The target is L-rhamnose mutarotase from Bacillales: MARYIFLMNCKPGFEEEYKKRHKAVHPEMLKALKEVGISNYSIFMDGTKLYAYLEVDDFHRAMADLEKHPANRRWQKFMSDILEQENGGPKMTLIPEEVFHLD

The starting antibody Fv, numbered sequentially along each chain: VH: EVQLVQSGAEVKKPGESLKISCKGSGYTSTYTQSGWVRQMPGKGLEWMGIIFLDTSFTRYSPSFQGQVTISADKSITTAYLQWSSLKASDTAMYYCARIELSGDHEEIHWGQGTLVTVSS VL: DIVMTQTPLSSPVTLGQPASISCRSSQSLVDYFGDISLYWLQQRPGQPPRLLIYEASNRDSGVPDRFSGSGAGTDFTLKISRVEAEDVGVYYCMQDFQNKWTFGGGTKVEIK

The two are predicted to dock like this:
Amino acid sequence: MARYIFLMNCKPGFEEEYKKRHKAVHPEMLKALKEVGISNYSIFMDGTKLYAYLEVDDFHRAMADLEKHPANRRWQKFMSDILEQENGGPKMTLIPEEVFHLD
Amino acid sequence: EVQLVQSGAEVKKPGESLKISCKGSGYTSTYTQSGWVRQMPGKGLEWMGIIFLDTSFTRYSPSFQGQVTISADKSITTAYLQWSSLKASDTAMYYCARIELSGDHEEIHWGQGTLVTVSS
Amino acid sequence: DIVMTQTPLSSPVTLGQPASISCRSSQSLVDYFGDISLYWLQQRPGQPPRLLIYEASNRDSGVPDRFSGSGAGTDFTLKISRVEAEDVGVYYCMQDFQNKWTFGGGTKVEIK
């Protein structure tokens, strides 16, 4: 089980809408996240900055499986108007190295 | 089957207010965008804006920002388009349209249109 | 905002002959998943618009197979293989990329 953190950005002025949408994430999307093996998924917001933490055994496989998953495609299309975009998808920056962990 | 029913035709004078409606039935999907489209006599289709029924979040076309108000009542699956003060140039056909993501495909449903005539 | 440029403005066609309508977007309509935010609509005289094609190439239910859509990225085409009298009307391309809508200017198909 590896730990990952990545950064995203909400578009300026849509911070409250971002929170509102995450209060009612569709069960199909939550199920899809669990099906690909993601656990302990938390997103922290500071202004427009979004810090997403998750745990998964094989990150690249999980992302590839989500890419094909209809629930994720619908969720990402829905969110595309308020998340900063790059190449037609959410701009994401994976942080490459964990430097400390305590069990 | 999804159906959109718009309120009836309106004849108004400049300066009057107006609120027209678009009621949906038969919805089976989530993330529904409800949009309003103007068609001036003999002209093409113009997007005015959208509302997400679940969150009431709105987005307006730049040409219509501040000119109209889009709102919704999700308890009756109804979207509204509203003017505070009509102008003669608002004379047009107004369509509602909704984009639904359903299963493996996308669908766009159109209302029958509401003709608004604004004249002295 | 994404600009949709549609040609021709008018397409007079002999009954039974093909028609071809072009639509260009000012930027790619392809998202990260490869899905294409491009639709073709038909508006018959006196009627509301009707969906013909979604995701550039998929026919909506009940649309005759003489209608076909193609293209990717920024260049899209609607073809009618054999124009029938019921096909008279105005055709629009439409995009909804990132939940903002834009229509092409329309192409009037008429029998000459």

All structures and binding effects here are computed, not measured.

## Variant 1: VH Phe57

Does VH p.Phe57Arg sacrifice predicted binding strength? Yes, a great deal. In CDR-H2, the phenylalanine rests against target Phe14 and Glu17, whereas arginine yields no reliable pose. A long, positive side chain may sit poorly near target Lys20 and Arg21.

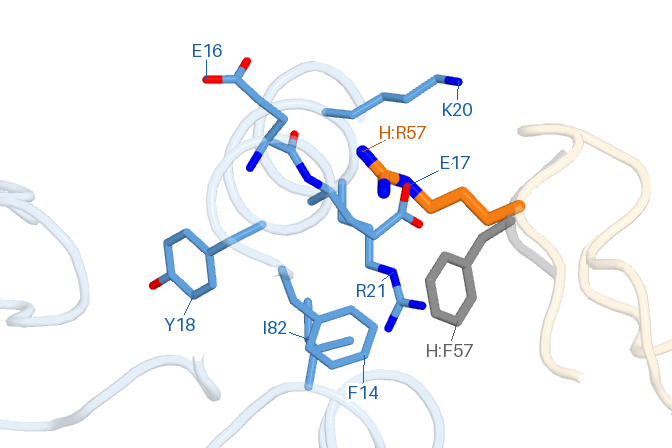
VH p.Phe57Arg is overlaid on the earlier pose near target Phe14 and Glu17, with the old side chain gray, the new one orange and target residues blue. Dashes in these pictures mark polar contacts in a single prediction; the discussion ignores those that don't recur across predictions.

## Variant 2: VL Asn99

Is the antibody predicted to bind worse than the running best after VL p.Asn99Met? Yes, far worse. This CDR-L3 asparagine hydrogen-bonds to target Asp81 and the backbone of target Phe78. Methionine's side chain cannot donate such bonds, which may explain why the complex becomes uncertain.

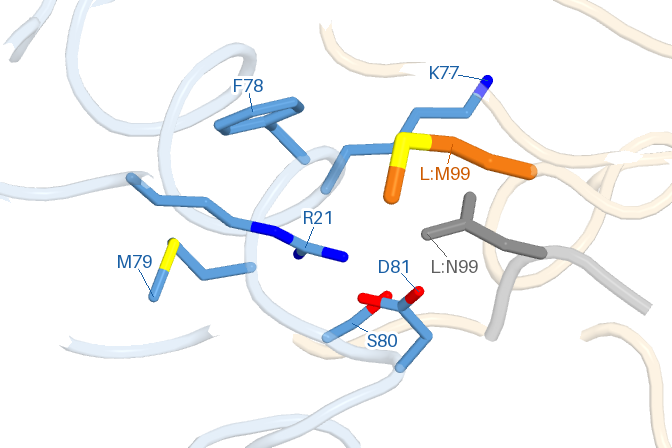
VL p.Asn99Met is shown beside target Phe78 and Asp81.

## Variant 3: VL Asn99

How does VL p.Asn99Gly affect predicted affinity? Affinity falls sharply. Glycine removes the amide that bonds to target Phe78 and Asp81, and again no dependable pose emerges. Avoiding bulk is apparently not enough here.

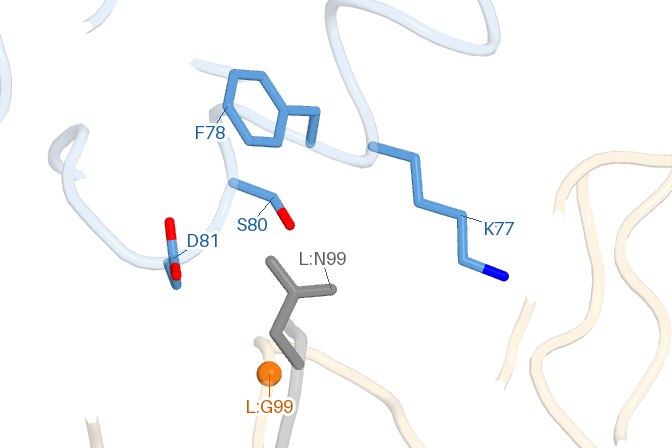
VL p.Asn99Gly is overlaid on the earlier pose near target Phe78 and Asp81.

## Variant 4: VL Asp96

How does the VL p.Asp96Gly variant bind compared with the running best? It is predicted to bind about equally and is not kept. The CDR-L3 salt bridge to target Lys77 disappears, but VL Asp31 and Asp35 now pair with that lysine, probably compensating.

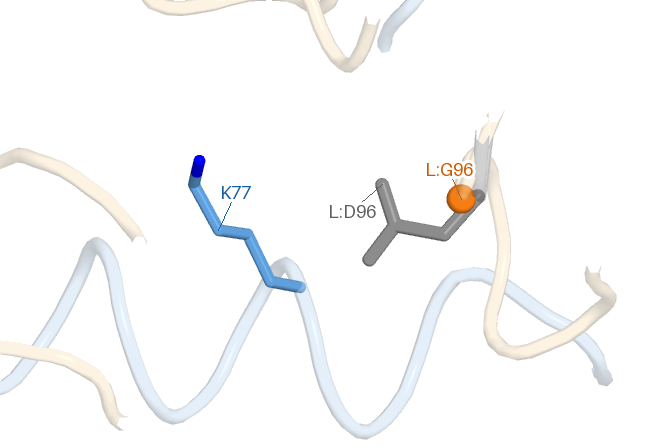
VL p.Asp96Gly is shown with target Lys77.

## Variant 5: VH Thr55

Does VH p.Thr55Trp sacrifice binding strength? No, predicted strength is roughly preserved, and threonine stays. In CDR-H2, it hydrogen-bonds to target Glu17 and, through its backbone, to Lys20. Tryptophan keeps contact with target Arg21 and trades those bonds for packing against Ala24 and Phe78, while VL Asn99 loses target Asp81. The gains and losses may cancel.

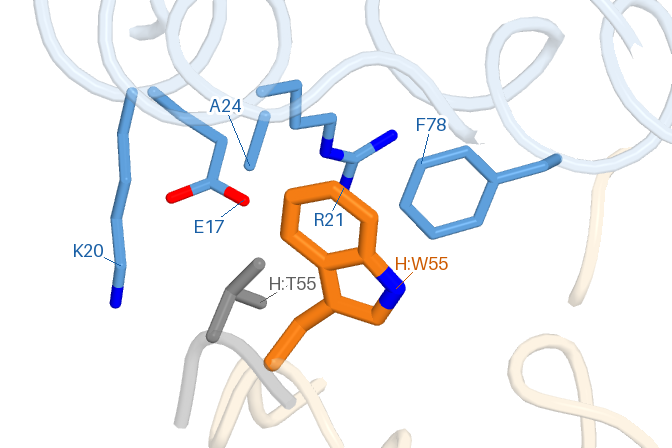
VH p.Thr55Trp is shown among target Glu17, Lys20, Arg21, Ala24 and Phe78.

## Variant 6: VL Phe33

Is the antibody a worse binder after VL p.Phe33Tyr? No, it is predicted to bind better and becomes the running best. The CDR-L1 ring still lies against target Glu67, Arg73 and Gln76, though no longer Asn72. Tyrosine's hydroxyl may suit this polar patch, but the new contacts arise elsewhere: VL Tyr32 hydrogen-bonds to target Glu67, and VH Leu101 reaches target Phe78.

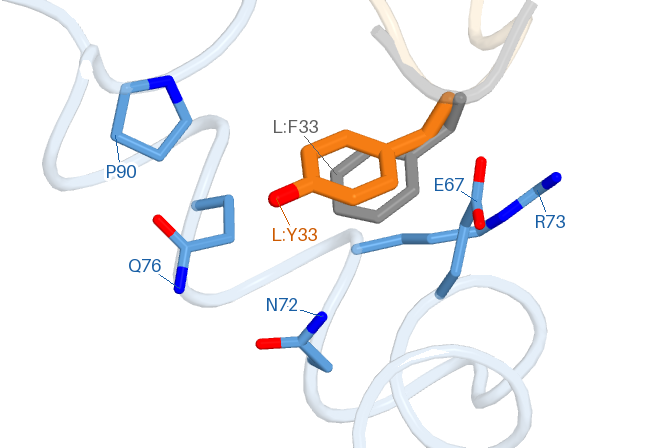
VL p.Phe33Tyr is shown with target Glu67, Asn72, Arg73 and Gln76.

## Variant 7: VH Tyr31 and His105

What do VH p.Tyr31Phe and VH p.His105Tyr together do to affinity? They have no discernible predicted effect, and neither is kept. The CDR-H1 ring at VH 31 retains target His26 and Phe78 and adds Ala24. In CDR-H3, VH 105 loses its backbone hydrogen bond to target Arg74, and VH Leu101 loses target Phe78. Either swap could mask the other's effect.

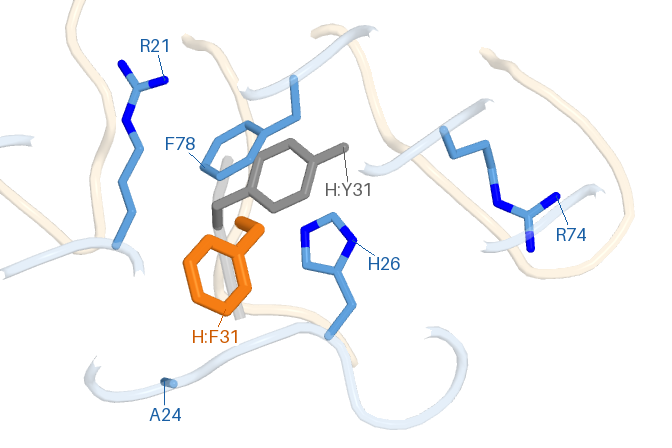
VH p.Tyr31Phe is shown near target Ala24, His26 and Phe78.

## Variant 8: VH Phe52

How does the VH p.Phe52Tyr variant compare with the running best? It is predicted to bind more weakly. The CDR-H2 ring still meets target Phe78, but the pose shifts. VH Thr55 loses its hydrogen bond to target Glu17, while VH Tyr31 reaches target Pro27 and Glu28. The added hydroxyl may be hard to accommodate.

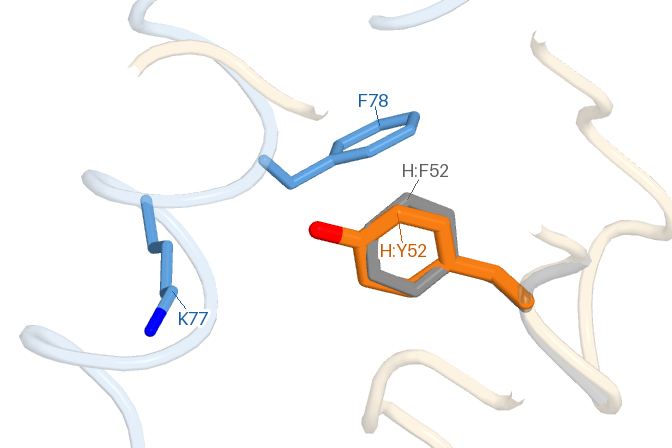
VH p.Phe52Tyr is shown near target Lys77 and Phe78, with the old binder overlaid on the new pose.

## Variant 9: VH Asp54

Does VH p.Asp54Tyr sacrifice binding strength? No, predicted strength improves, and the swap is carried forward. The CDR-H2 aspartate has no lasting target contact, whereas tyrosine settles against target Ala24. VH Tyr31 also gains target Arg74 and Trp75, though VH Leu101 loses target Phe78. A ring plausibly covers the nonpolar alanine better than a short acid can.

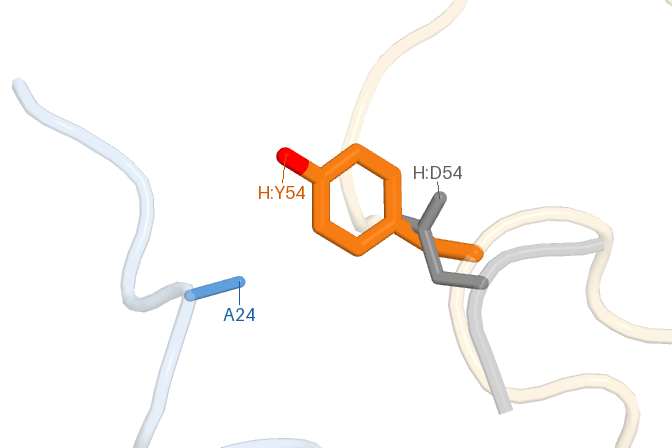
VH p.Asp54Tyr is shown beside target Ala24.

## Variant 10: VL Gln98

Is the antibody a worse binder after VL p.Gln98Glu? Yes, it is predicted to bind worse. Both CDR-L3 side chains touch target Ser80, and glutamate adds a salt bridge to target Lys11. The contacts do not explain the decline.

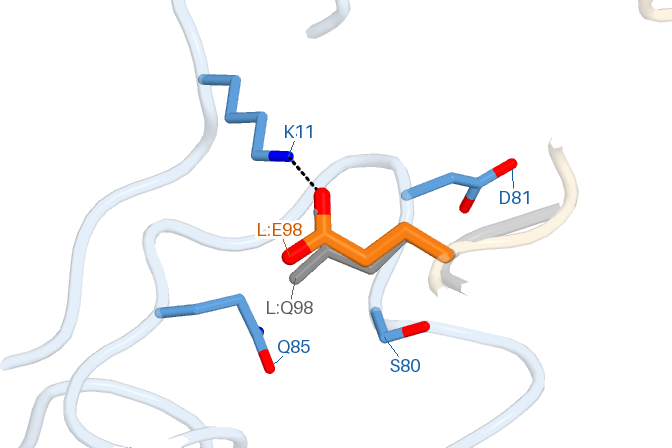
VL p.Gln98Glu is shown with target Lys11, Ser80 and Asp81.

## Variant 11: VH Thr30 and VL Asp31

How do VH p.Thr30Ile and VL p.Asp31Asn together affect affinity? Predicted affinity increases, and both join the running best. In CDR-H1, isoleucine gives up a hydrogen bond to the target Ala24 backbone, keeps packing against target Ala24 and Phe78, and adds Arg21. VL 31 only grazes target Gly88 before and after, while VL Tyr32 gains packing there. Better packing may be responsible, but neither swap can be credited alone.

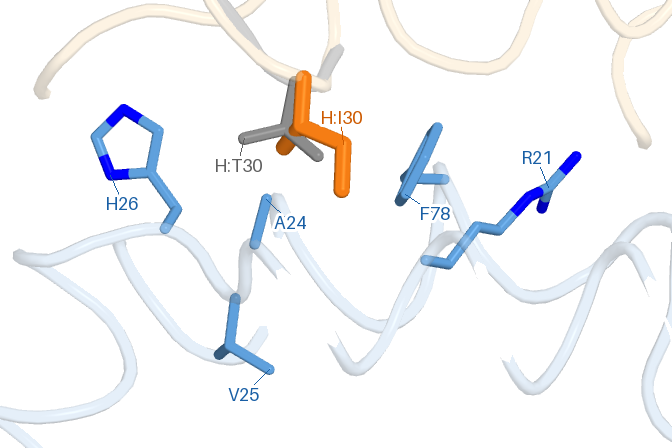
VH p.Thr30Ile is shown among target Arg21, Ala24 and Phe78.

## Variant 12: VH Phe52

How does the VH p.Phe52Ile variant bind compared with the running best? Its modelled binding is weaker. Isoleucine still touches target Phe78, but VH Ile30 loses target Arg21 and VH Leu101 loses target Lys77. A branched chain may support the surrounding loops less well than a flat ring.

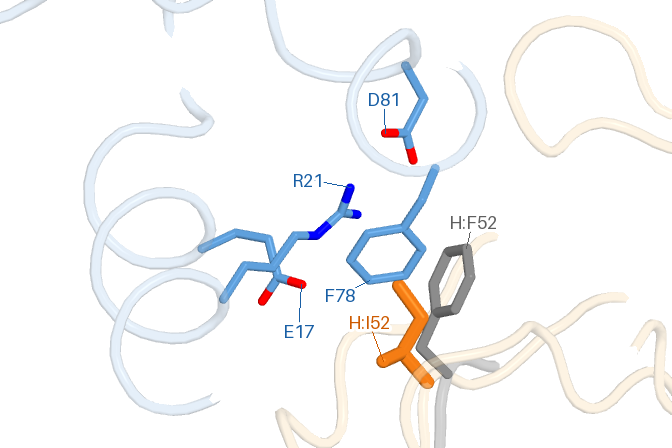
VH p.Phe52Ile is shown near target Arg21 and Phe78.

## Variant 13: VH Phe52

Does VH p.Phe52Asp sacrifice predicted binding strength? Yes, severely. Aspartate keeps contact with target Phe78 and hydrogen-bonds to target His26, but the antibody shifts and VH Ile30 loses target Arg21, Ala24 and Phe78. A charge probably suits this hydrophobic contact poorly.

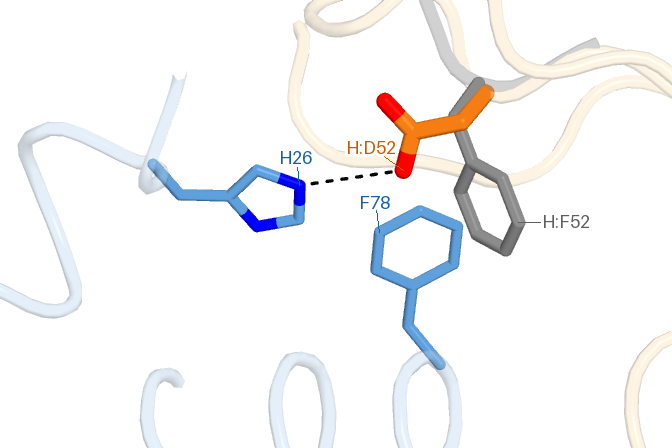
VH p.Phe52Asp is shown near target His26 and Phe78, with the old binder overlaid on the new pose.

## Variant 14: VH Phe52

Is the antibody a worse binder than the running best after VH p.Phe52Leu? Yes, it is predicted to bind worse. Leucine also meets target Phe78, yet VH Ile30 loses target Arg21, Ala24 and Phe78. New contacts from VH Tyr31 and Leu101 apparently fail to compensate, suggesting that shape matters alongside hydrophobicity.

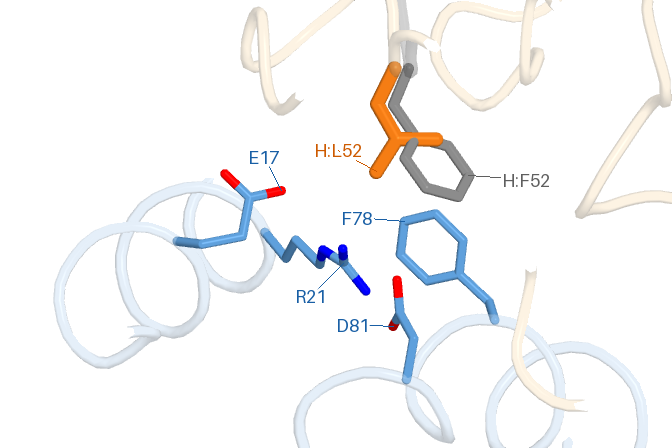
VH p.Phe52Leu is shown near target Arg21 and Phe78.

## Variant 15: VH Phe57 and Glu106

What effect do VH p.Phe57Asn and VH p.Glu106Ile together have on affinity? Predicted affinity increases, and both are kept. Asparagine stays against target Glu17 but releases target Phe14, which VH Arg59 picks up. In CDR-H3, glutamate only brushes target Arg74 and Lys77, whereas isoleucine packs against both, perhaps along their hydrocarbon stems. Each swap's share of the gain is unknown.

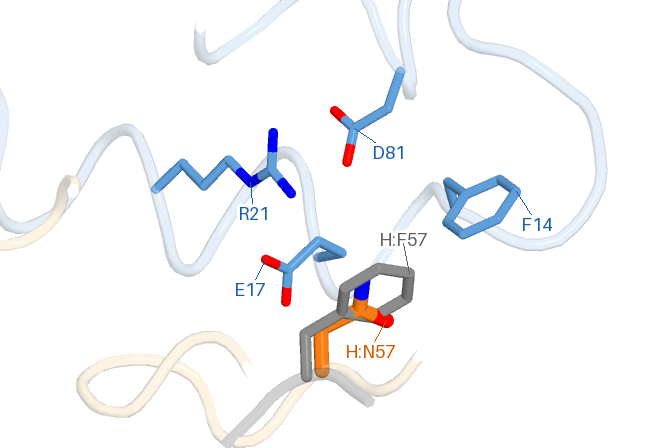
VH p.Phe57Asn is shown with target Phe14 and Glu17.

## Variant 16: VL Asn99

How does the VL p.Asn99Gln variant compare with the running best? It is predicted to bind far more weakly. Glutamine retains an amide but gives no trustworthy pose. One extra methylene probably misaligns the hydrogen bonds to target Phe78 and Asp81.

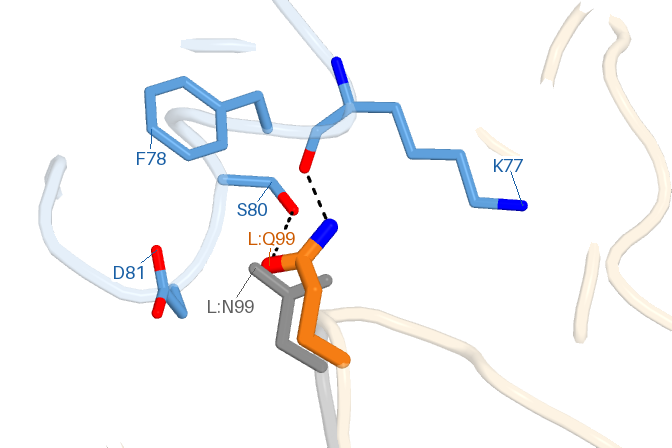
VL p.Asn99Gln is shown beside target Phe78 and Asp81.

## What the predictions favor

The overall best is variant 15, predicted to bind far better than the start. It carries VH p.Thr30Ile, p.Asp54Tyr, p.Phe57Asn and p.Glu106Ile, with VL p.Asp31Asn and p.Phe33Tyr.

Its sequence: VH: EVQLVQSGAEVKKPGESLKISCKGSGYTSIYTQSGWVRQMPGKGLEWMGIIFLYTSNTRYSPSFQGQVTISADKSITTAYLQWSSLKASDTAMYYCARIELSGDHIEIHWGQGTLVTVSS VL: DIVMTQTPLSSPVTLGQPASISCRSSQSLVNYYGDISLYWLQQRPGQPPRLLIYEASNRDSGVPDRFSGSGAGTDFTLKISRVEAEDVGVYYCMQDFQNKWTFGGGTKVEIK

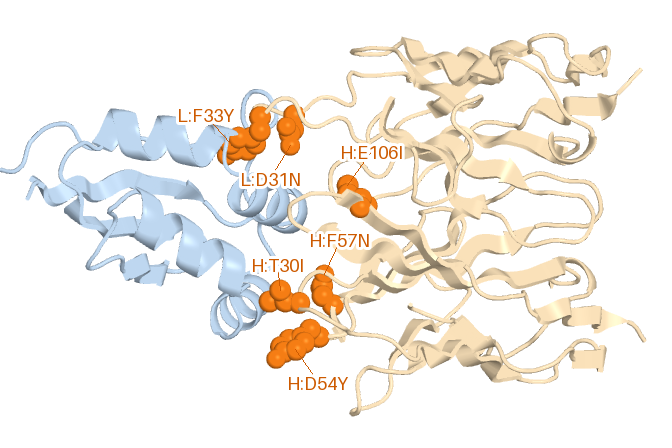
The whole final complex is shown with the target pale blue, the binder pale orange and side chains that differ from the start as orange spheres.

The predictions favor keeping two precise fits: VL Asn99, whose short amide bonds to target Asp81 and the Phe78 backbone, and VH Phe52, whose plain ring meets target Phe78. They also favor tyrosine at VH 54 against target Ala24, and at VL 33 against target Glu67, Arg73 and Gln76. Isoleucines at VH 30 and 106 extend the packing and asparagine fits VH 57, though these are supported only by paired swaps. Around this core, VL Asp35, Glu55 and Asp96 form salt bridges with target Arg73, Arg74 and Lys77 respectively, although the last appears dispensable in the starting design.

The predictions disfavor lengthening or removing the VL Asn99 side chain, replacing VH Phe52 even with similar residues, arginine at VH 57 and glutamate at VL 98. Overall, they reward added packing around an intact core more reliably than added charge.